The starting design is a helical minibinder of 89 residues that sits against a short helical stretch and neighbouring loops of its target, a protein of the polyketide cyclase / dehydrase and lipid transport family. All complexes described here are computer models, and every binding outcome is a prediction drawn from them.

Target: MTYEHGQQPHQHVRTHAGESAPFHFENRWRVNARLADVWSVLSEIESWPQWWPGLPVAVPADDEIVPGSRADIQVDSPIGVTLSFGIELQDTDPPNFVMFSAAGDLRGTGVWSLQQTGPITTISSVWCVTTRRMSIRMMRPVATWMHSRVMSAGHHGLVARLNRLMP

Starting design: QNKFGYSSEEVLRELEQFASFFKGFTPEEIKNYVSSLLPEDREELKDIFRLALEDPELLDEASVAYQEKGVVKNKEELRELFKELIEVN

Folding the sequences together gives this model.
């Protein structure tokens, strides 16, 4: 049974007092690489800073990609605002998907799904979060653009990483 | 802590981040940007500016950051900017 992104129920995060209205992000990467190879690169969370510009910190607390595994993440936005948050895996089905929660500067949930069609692996993500930080709430008018910039850098970095490892 | 539950360090950190974000903006561009926010985000942001106006030490520290980023020339300009920003609708 495959987990299809477009058929998943997704809910906007329920906000608490002092938190922003939800931010909802979707993204899709397409790479010319085998599913297993893409999963291998993505599952090495501690290596993300080596290939993902704008993501200078990724420190896993656990070696395995299983429910309950945690990692600390820092993202540098294109405009100099730094976001720090922890993730915790909630459900996994390697190499097909991971569902996670986030807490810290961002609070919410997300899903990354991988599907291979022919030579192309597609990585799809949905992320719904809220924040208490005013510098992040202030970014709402440009949030989609900033998310796109961070994800575009990740996409190009992933392609380059896969080309070096799997020529 | 202040009356909104923020620590002084948290407020200063946010003010410094605003200075970085507004680098290169004119005062009118800053006011227009704040006006474009969702009403609830705008009102919460105004509370941060009010805290800086009420706390001389905080305003002093913030003014260093805003001057370093070129947003204002001096502390008096920052005070006037924040006074204008709390009136934005």
């Amino acid at each position: 049974m495959t987990y299809e992104h477009g058929q998943q129920p997704h809910q906007h995060v329920r906000t608490h007092a002092g938190e922003s209205a939800p931010f909802h992000f979707e993204n899709r990467w397409r790479v010319n690489a085998r599913l297993a190879d893409v999963w291998s690169v993505l599952s090495e969370i501690e290596s993300w800073p080596q290939w993902w510009p704008g993501l200078p910190v990724a420190v896993p607390a656990d070696d395995e990609i299983v429910p309950g595994s945690r990692a600390d993440i820092q993202v540098d936005s294109p405009i100099g605002v730094t976001l720090s948050f922890g993730i915790e895996l909630q459900d996994t089905d390697p190499p097909n998907f991971v569902m996670f929660s986030a807490a810290g500067d961002l609070r919410g949930t997300g899903v990354w799904s991988l599907q291979q069609t022919g030579p192309i692996t597609t990585i799809s993500s949905v992320w719904c979060v809220t924040t208490r930080r005013m510098s992040i709430r202030m970014m709402r008018p440009v949030a989609t653009w900033m998310h796109s910039r961070v994800m575009s850098a990740g996409h190009h970095g992933l392609v380059a990483r896969l080309n070096r490892l799997m020529p | 802590q202040n009356k909104f539950g923020y620590s002084s360090e948290e407020v200063l950190r946010e003010l410094e981040q605003f200075a970085s974000f507004f680098k290169g903006f004119t005062p009118e561009e800053i006011k227009n940007y704040v006006s474009s926010l969702l009403p609830e985000d705008r009102e919460e942001l105004k509370d941060i500016f009010r805290l800086a106006l009420e706390d001389p030490e905080l305003l002093d520290e913030a003014s260093v950051a805003y001057q370093e980023k070129g947003v204002v020339k001096n502390k008096e300009e920052l005070r006037e900017l924040f006074k204008e920003l709390i009136e934005v609708n």

The binder's F18, F21, F22, Y33, L37, L45 and I48 form a largely hydrophobic surface around the target's M134 and M138. At its edges, binder E14 pairs with target R133, and binder D41 with target R137 and R140. All swaps below are in the binder.

The first mutant combines D to Y at position 41 with L to V at position 45, both in helix 3. D41 forms salt bridges with target R137 and R140, and L45 rests on target M134. Predicted binding is greatly reduced. The model cannot place this mutant reliably, so crowding, lost charge pairing and lost packing all remain possible causes.

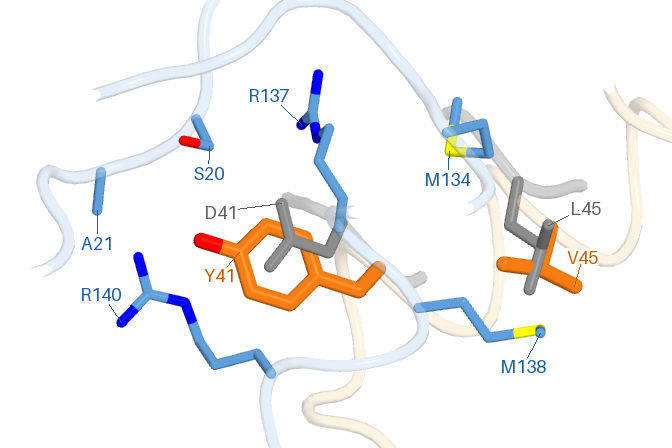
D to Y at position 41 and L to V at position 45 near target M134, R137, M138 and R140, with old side chains gray, new ones orange and target residues blue. Throughout, dashed lines are the polar contacts of just the one model drawn; the text follows the consensus of the predictions, so the two can differ.

E to K at position 14 is paired with D to V at position 41. Both acids meet target arginines, and E14, in helix 1, also hydrogen-bonds to the backbone of target M134 and S135 and to the S135 side chain. The mutant comes out far behind in the prediction. No dependable pose emerges; lysine may be repelled by target R133, but the two effects cannot be separated.

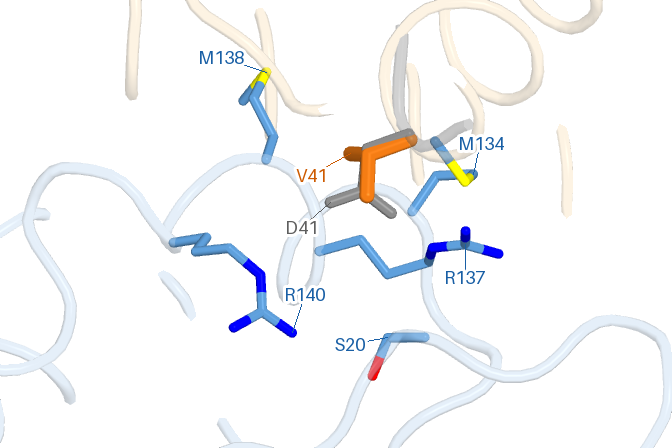
D to V at position 41, laid onto the earlier design's pose, near target R137 and R140.

In helix 1, E to D at position 14 accompanies F to Y at position 18. E14 holds target residues 133 to 135, while F18 lies against target M134, S135 and M138. This mutant is predicted to bind more weakly. Its placement is uncertain, though the shorter acid may fall short of its partners, or the added hydroxyl may suit the methionines poorly.

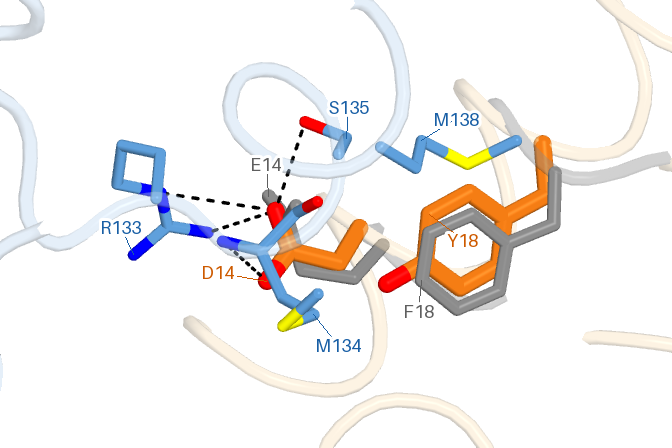
E to D at position 14 and F to Y at position 18, with target R133, M134, S135 and M138.

Y to N at position 33 removes a helix 2 ring that touches target M138 and P141 and hydrogen-bonds to the M138 backbone. Predicted binding is reduced, and the starting sequence remains the working design. The model finds no settled pose, which suggests that this version of the interface relies on the ring's packing.

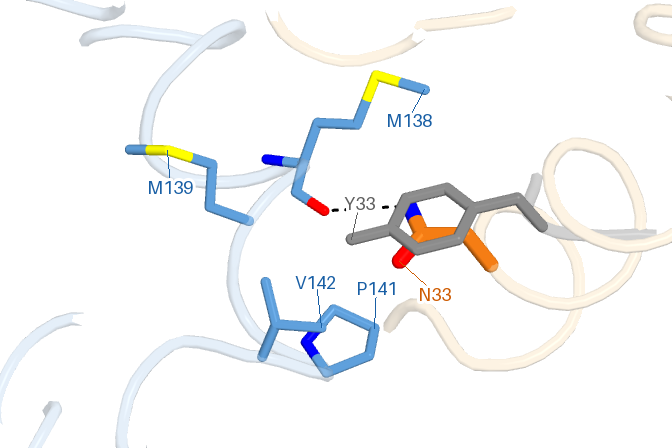
Y to N at position 33, with target M138, M139, P141 and V142.

The next mutant has Q to D at position 17 and L to A at position 45. Q17, in helix 1, touches target V81 and S135, and L45 touches target M134. The pair comes out ahead in the prediction and becomes the working design. D17 keeps the old contacts and adds a salt bridge to target R133 and a hydrogen bond to S135. A45 now meets target M138, while binder E14 and F21 gain packing against target M134 and V142, respectively. The new charge pair may help, as may a closer fit around the small alanine.

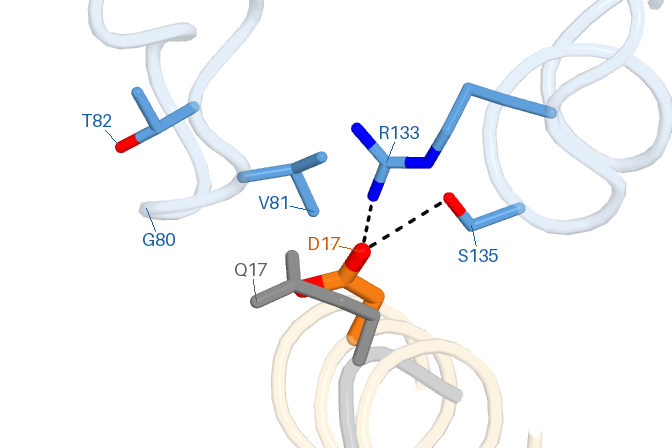
Q to D at position 17, with target V81, R133 and S135.

E to R at position 14 comes with L to F at position 37. E14 pairs with target R133, and L37, in a loop, lies against target M138 and P141. Predicted binding falls sharply. There is no reliable pose to inspect, but repulsion between arginines is plausible, and the larger ring may add crowding.

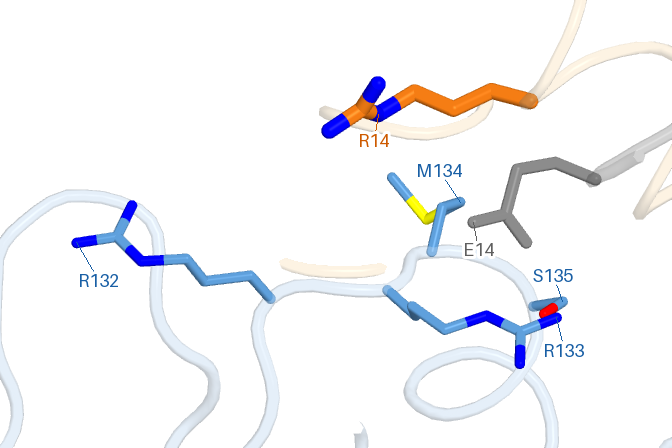
E to R at position 14, with target R132, R133, M134 and S135.

D to W at position 41 changes only the partner of target R137 and R140. The mutant is predicted to bind much more weakly. It cannot be placed with confidence, perhaps because so large a ring fits poorly beside the two arginines.

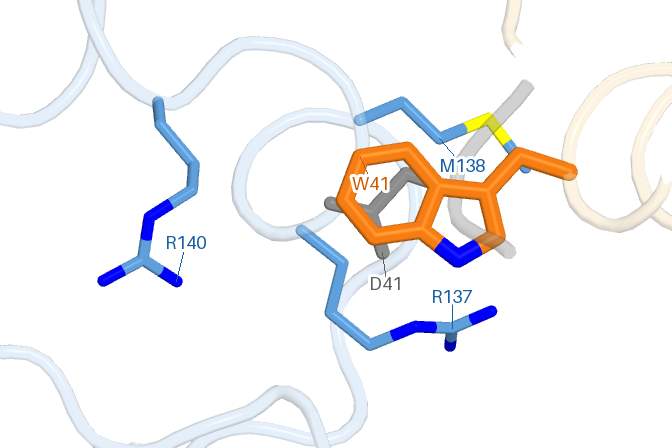
D to W at position 41, with target R137, M138 and R140.

S to A at position 20 is combined with L to I at position 58. Binder S20, in helix 1, grazes target I79, and L58, in helix 4, makes no consistent target contact. Predicted binding is essentially unchanged, and the pair is not kept. The new residues are just as peripheral, which probably explains the result.

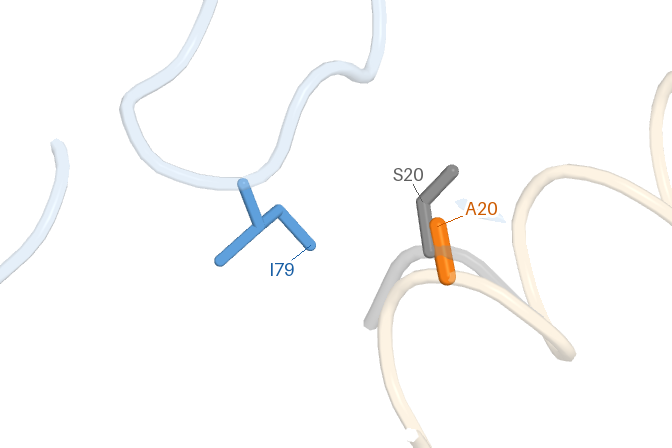
S to A at position 20, beside target I79.

R to Y at position 13 replaces a helix 1 arginine that lies against target R133 despite their shared positive charge. The mutant comes out behind in the prediction. Tyrosine still touches R133, and binder E44 gains contact with target R137. Removing a like charge might have been expected to help, and these contacts do not explain the loss.

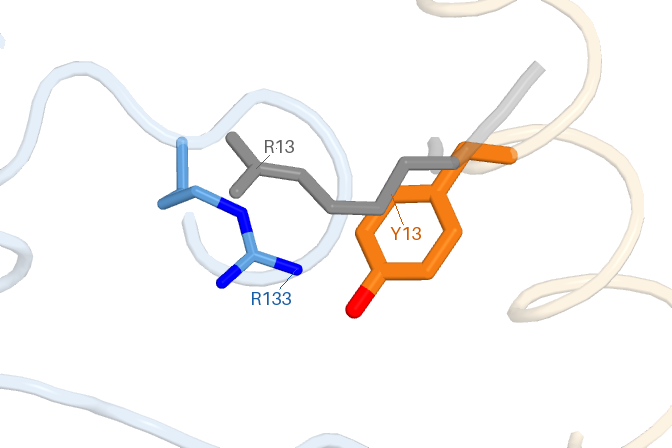
R to Y at position 13, beside target R133.

F to M at position 18 is tried with S to A at position 20. F18 contacts target M134, S135 and M138, while S20 only brushes target I79. Predicted binding is improved, and both swaps are carried forward. M18 meets target S135 and M138, and A20 remains marginal. Since A20 made no evident difference in its earlier pairing, a better fit by the flexible methionine seems the likelier cause, although it is not tested alone.

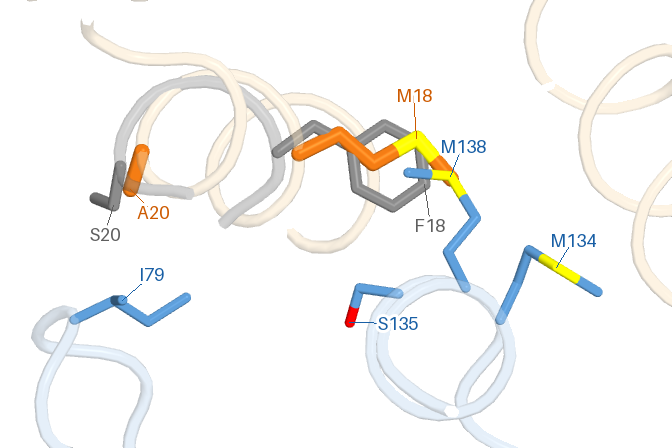
F to M at position 18 and S to A at position 20, with target I79, M134, S135 and M138.

In helix 3, E to H at position 40 joins E to F at position 44. E40 lightly touches target A21 and R137, and E44 rests on target M134. The prediction puts this mutant far behind. H40 grazes target R137 and F44 contacts M134 and R137, but binder D41 loses its salt bridge to target R140. Removing two acids near these arginines, or adding bulk there, may outweigh the extra packing.

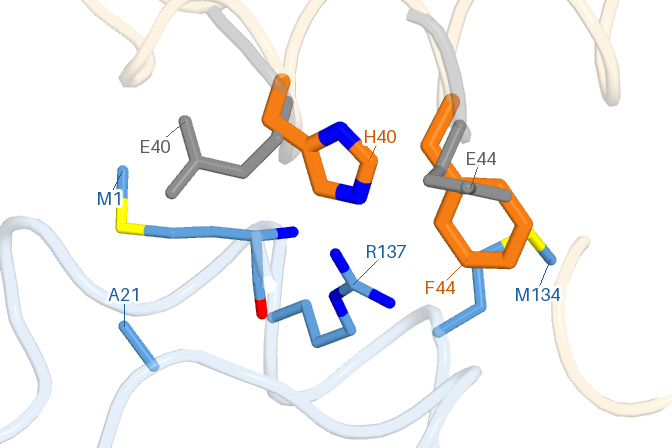
E to F at position 44 and E to H at position 40, with target A21, M134 and R137.

D to W at position 41 returns in the current working design, where D41 still bridges target R137 and R140. Predicted binding is again greatly reduced. Once more no stable placement is found, consistent with a poor fit for tryptophan.

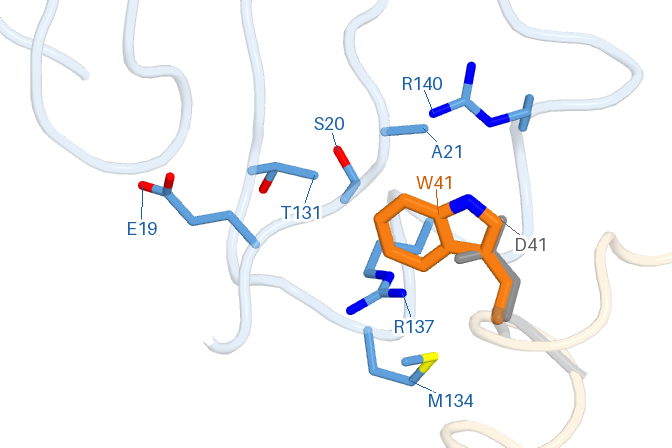
D to W at position 41, laid onto the earlier design's pose, near target M134, R137 and R140.

D to N at position 17 and D to T at position 41 neutralize acids that pair with target R133 and with R137 and R140, respectively. The prediction is about level, so the working design stands. N17 keeps its packing and its hydrogen bond to target S135, and T41 lies against target R137 and M138. These salt bridges thus appear dispensable when compact polar residues take over, suggesting that tryptophan's problem at position 41 is more size than lost charge.

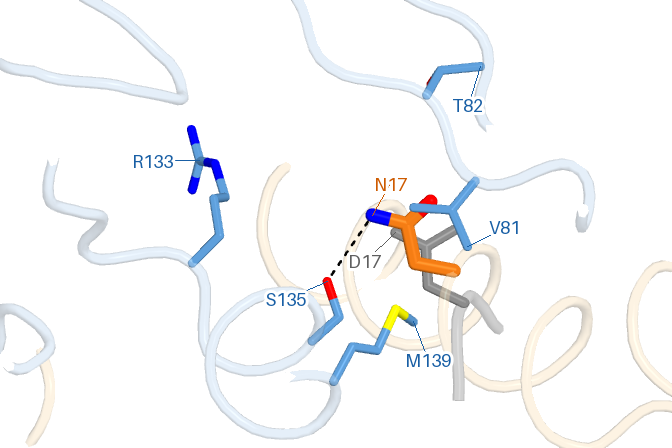
D to N at position 17, with target V81, R133 and S135.

Y to N at position 33 is now made in a binder carrying D17, M18, A20 and A45. Y33 still touches target M138 and P141 and bonds to the M138 backbone. This time the mutant is predicted to bind much more tightly, and it becomes the working design. N33 preserves the backbone hydrogen bond, while binder A45 gains contact with target M134 and binder F49 with target M138. Binder D17, F22 and L37 each lose a contact. The smaller residue may let helix 3 settle onto the methionines, but apparently only after the earlier swaps, since the same change set the starting design back.

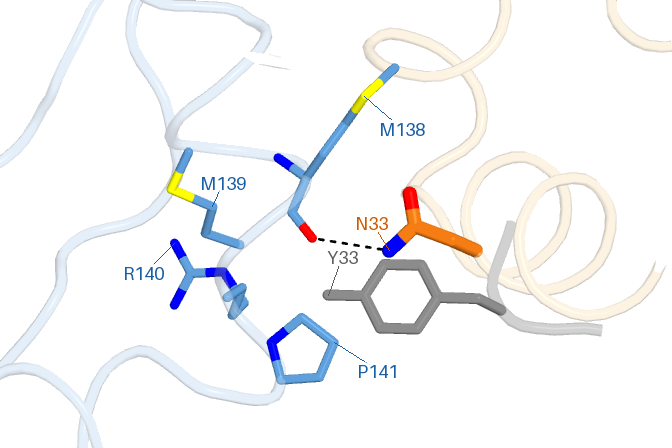
Y to N at position 33, with target M138, M139, R140 and P141.

E to R at position 14, made alone, replaces the acid that pairs with target R133 and hydrogen-bonds to M134 and S135. Predicted binding drops steeply. R14 retains only packing against target M134, and binder R13 loses touch with target R133. Binder D17 takes over the hydrogen bonds, evidently without compensating. Charge reversal is the likely cause, in keeping with the earlier mutants bearing a base here.

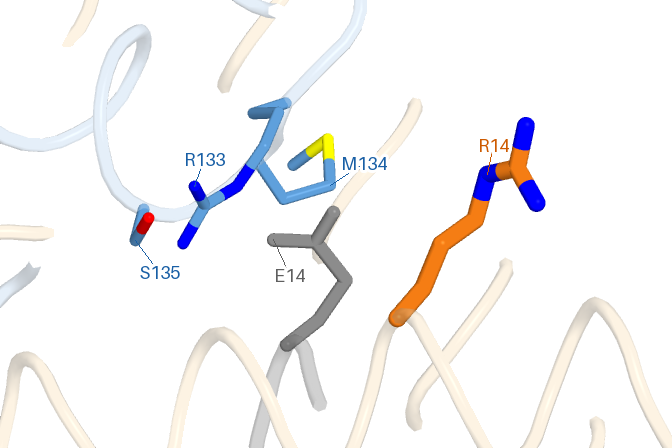
E to R at position 14, with target R133, M134 and S135.

F to Y at position 21 is paired with V to F at position 34. F21, in helix 1, contacts target I79, M138, M139 and V142, while V34, in helix 2, just reaches M138. The mutant comes out far behind in the prediction. F34 now presses on target M138, whereas binder Y21 and F49 lose that contact and N33 loses its hydrogen bond. The salt bridge from binder E44 to target R137 also disappears. Added bulk at either position may disturb the fit around M138.

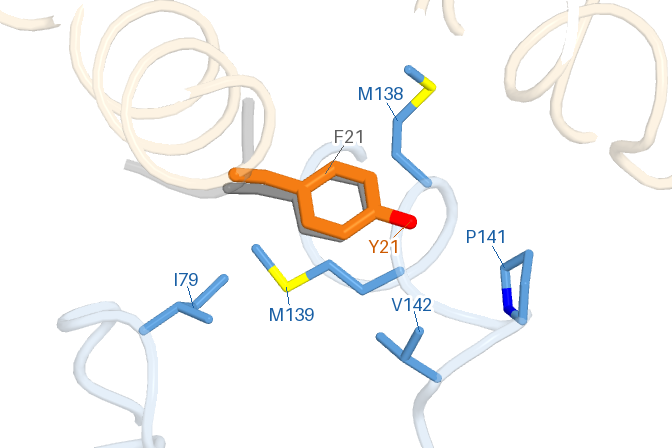
F to Y at position 21, with target I79, M138, M139 and V142.

V to L at position 34 comes with F to I at position 49. V34 skims target M138, and F49 packs against it from helix 3. This mutant is predicted to bind far more weakly. L34 gains nothing, I49 has no lasting target contact, and binder F21 and N33 lose their hold on M138. Either swap may loosen the pocket around this methionine.

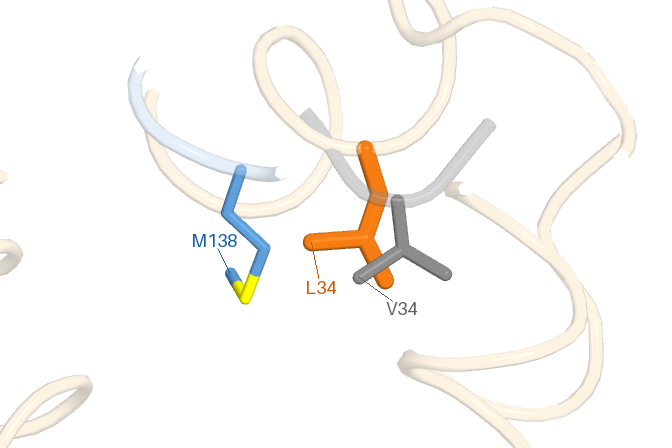
V to L at position 34, beside target M138.

The best design overall carries Q to D at position 17, F to M at 18, S to A at 20, Y to N at 33 and L to A at 45. It is predicted to bind much more tightly than the starting design, and its interface is modelled with confidence.

Final design: QNKFGYSSEEVLRELEDMAAFFKGFTPEEIKNNVSSLLPEDREEAKDIFRLALEDPELLDEASVAYQEKGVVKNKEELRELFKELIEVN

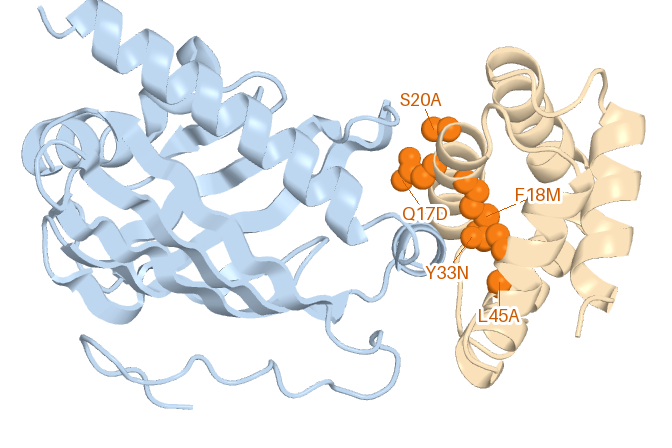
The final complex, with the target pale blue, the binder pale orange and side chains that differ from the start as orange spheres.

The predictions favor a binder that encloses target M134 and M138 in closely fitted hydrophobic side chains: flexible methionine at position 18, phenylalanines at 21 and 49, leucine at 37, isoleucine at 48 and a small alanine at 45. In that setting, asparagine at 33 is preferred for bonding to the target's M138 backbone. Along the polar rim they favor glutamate at 14 to engage target R133 and the adjoining backbone, compact acidic or polar residues at 17 and 41, and retention of binder R13 and E44, which pair with target D105 and R137 in the final model. They disfavor positive charge at 14, large aromatic rings at 41, and combinations that trade the acids at 40 and 44 for rings or disturb the packing around target M138.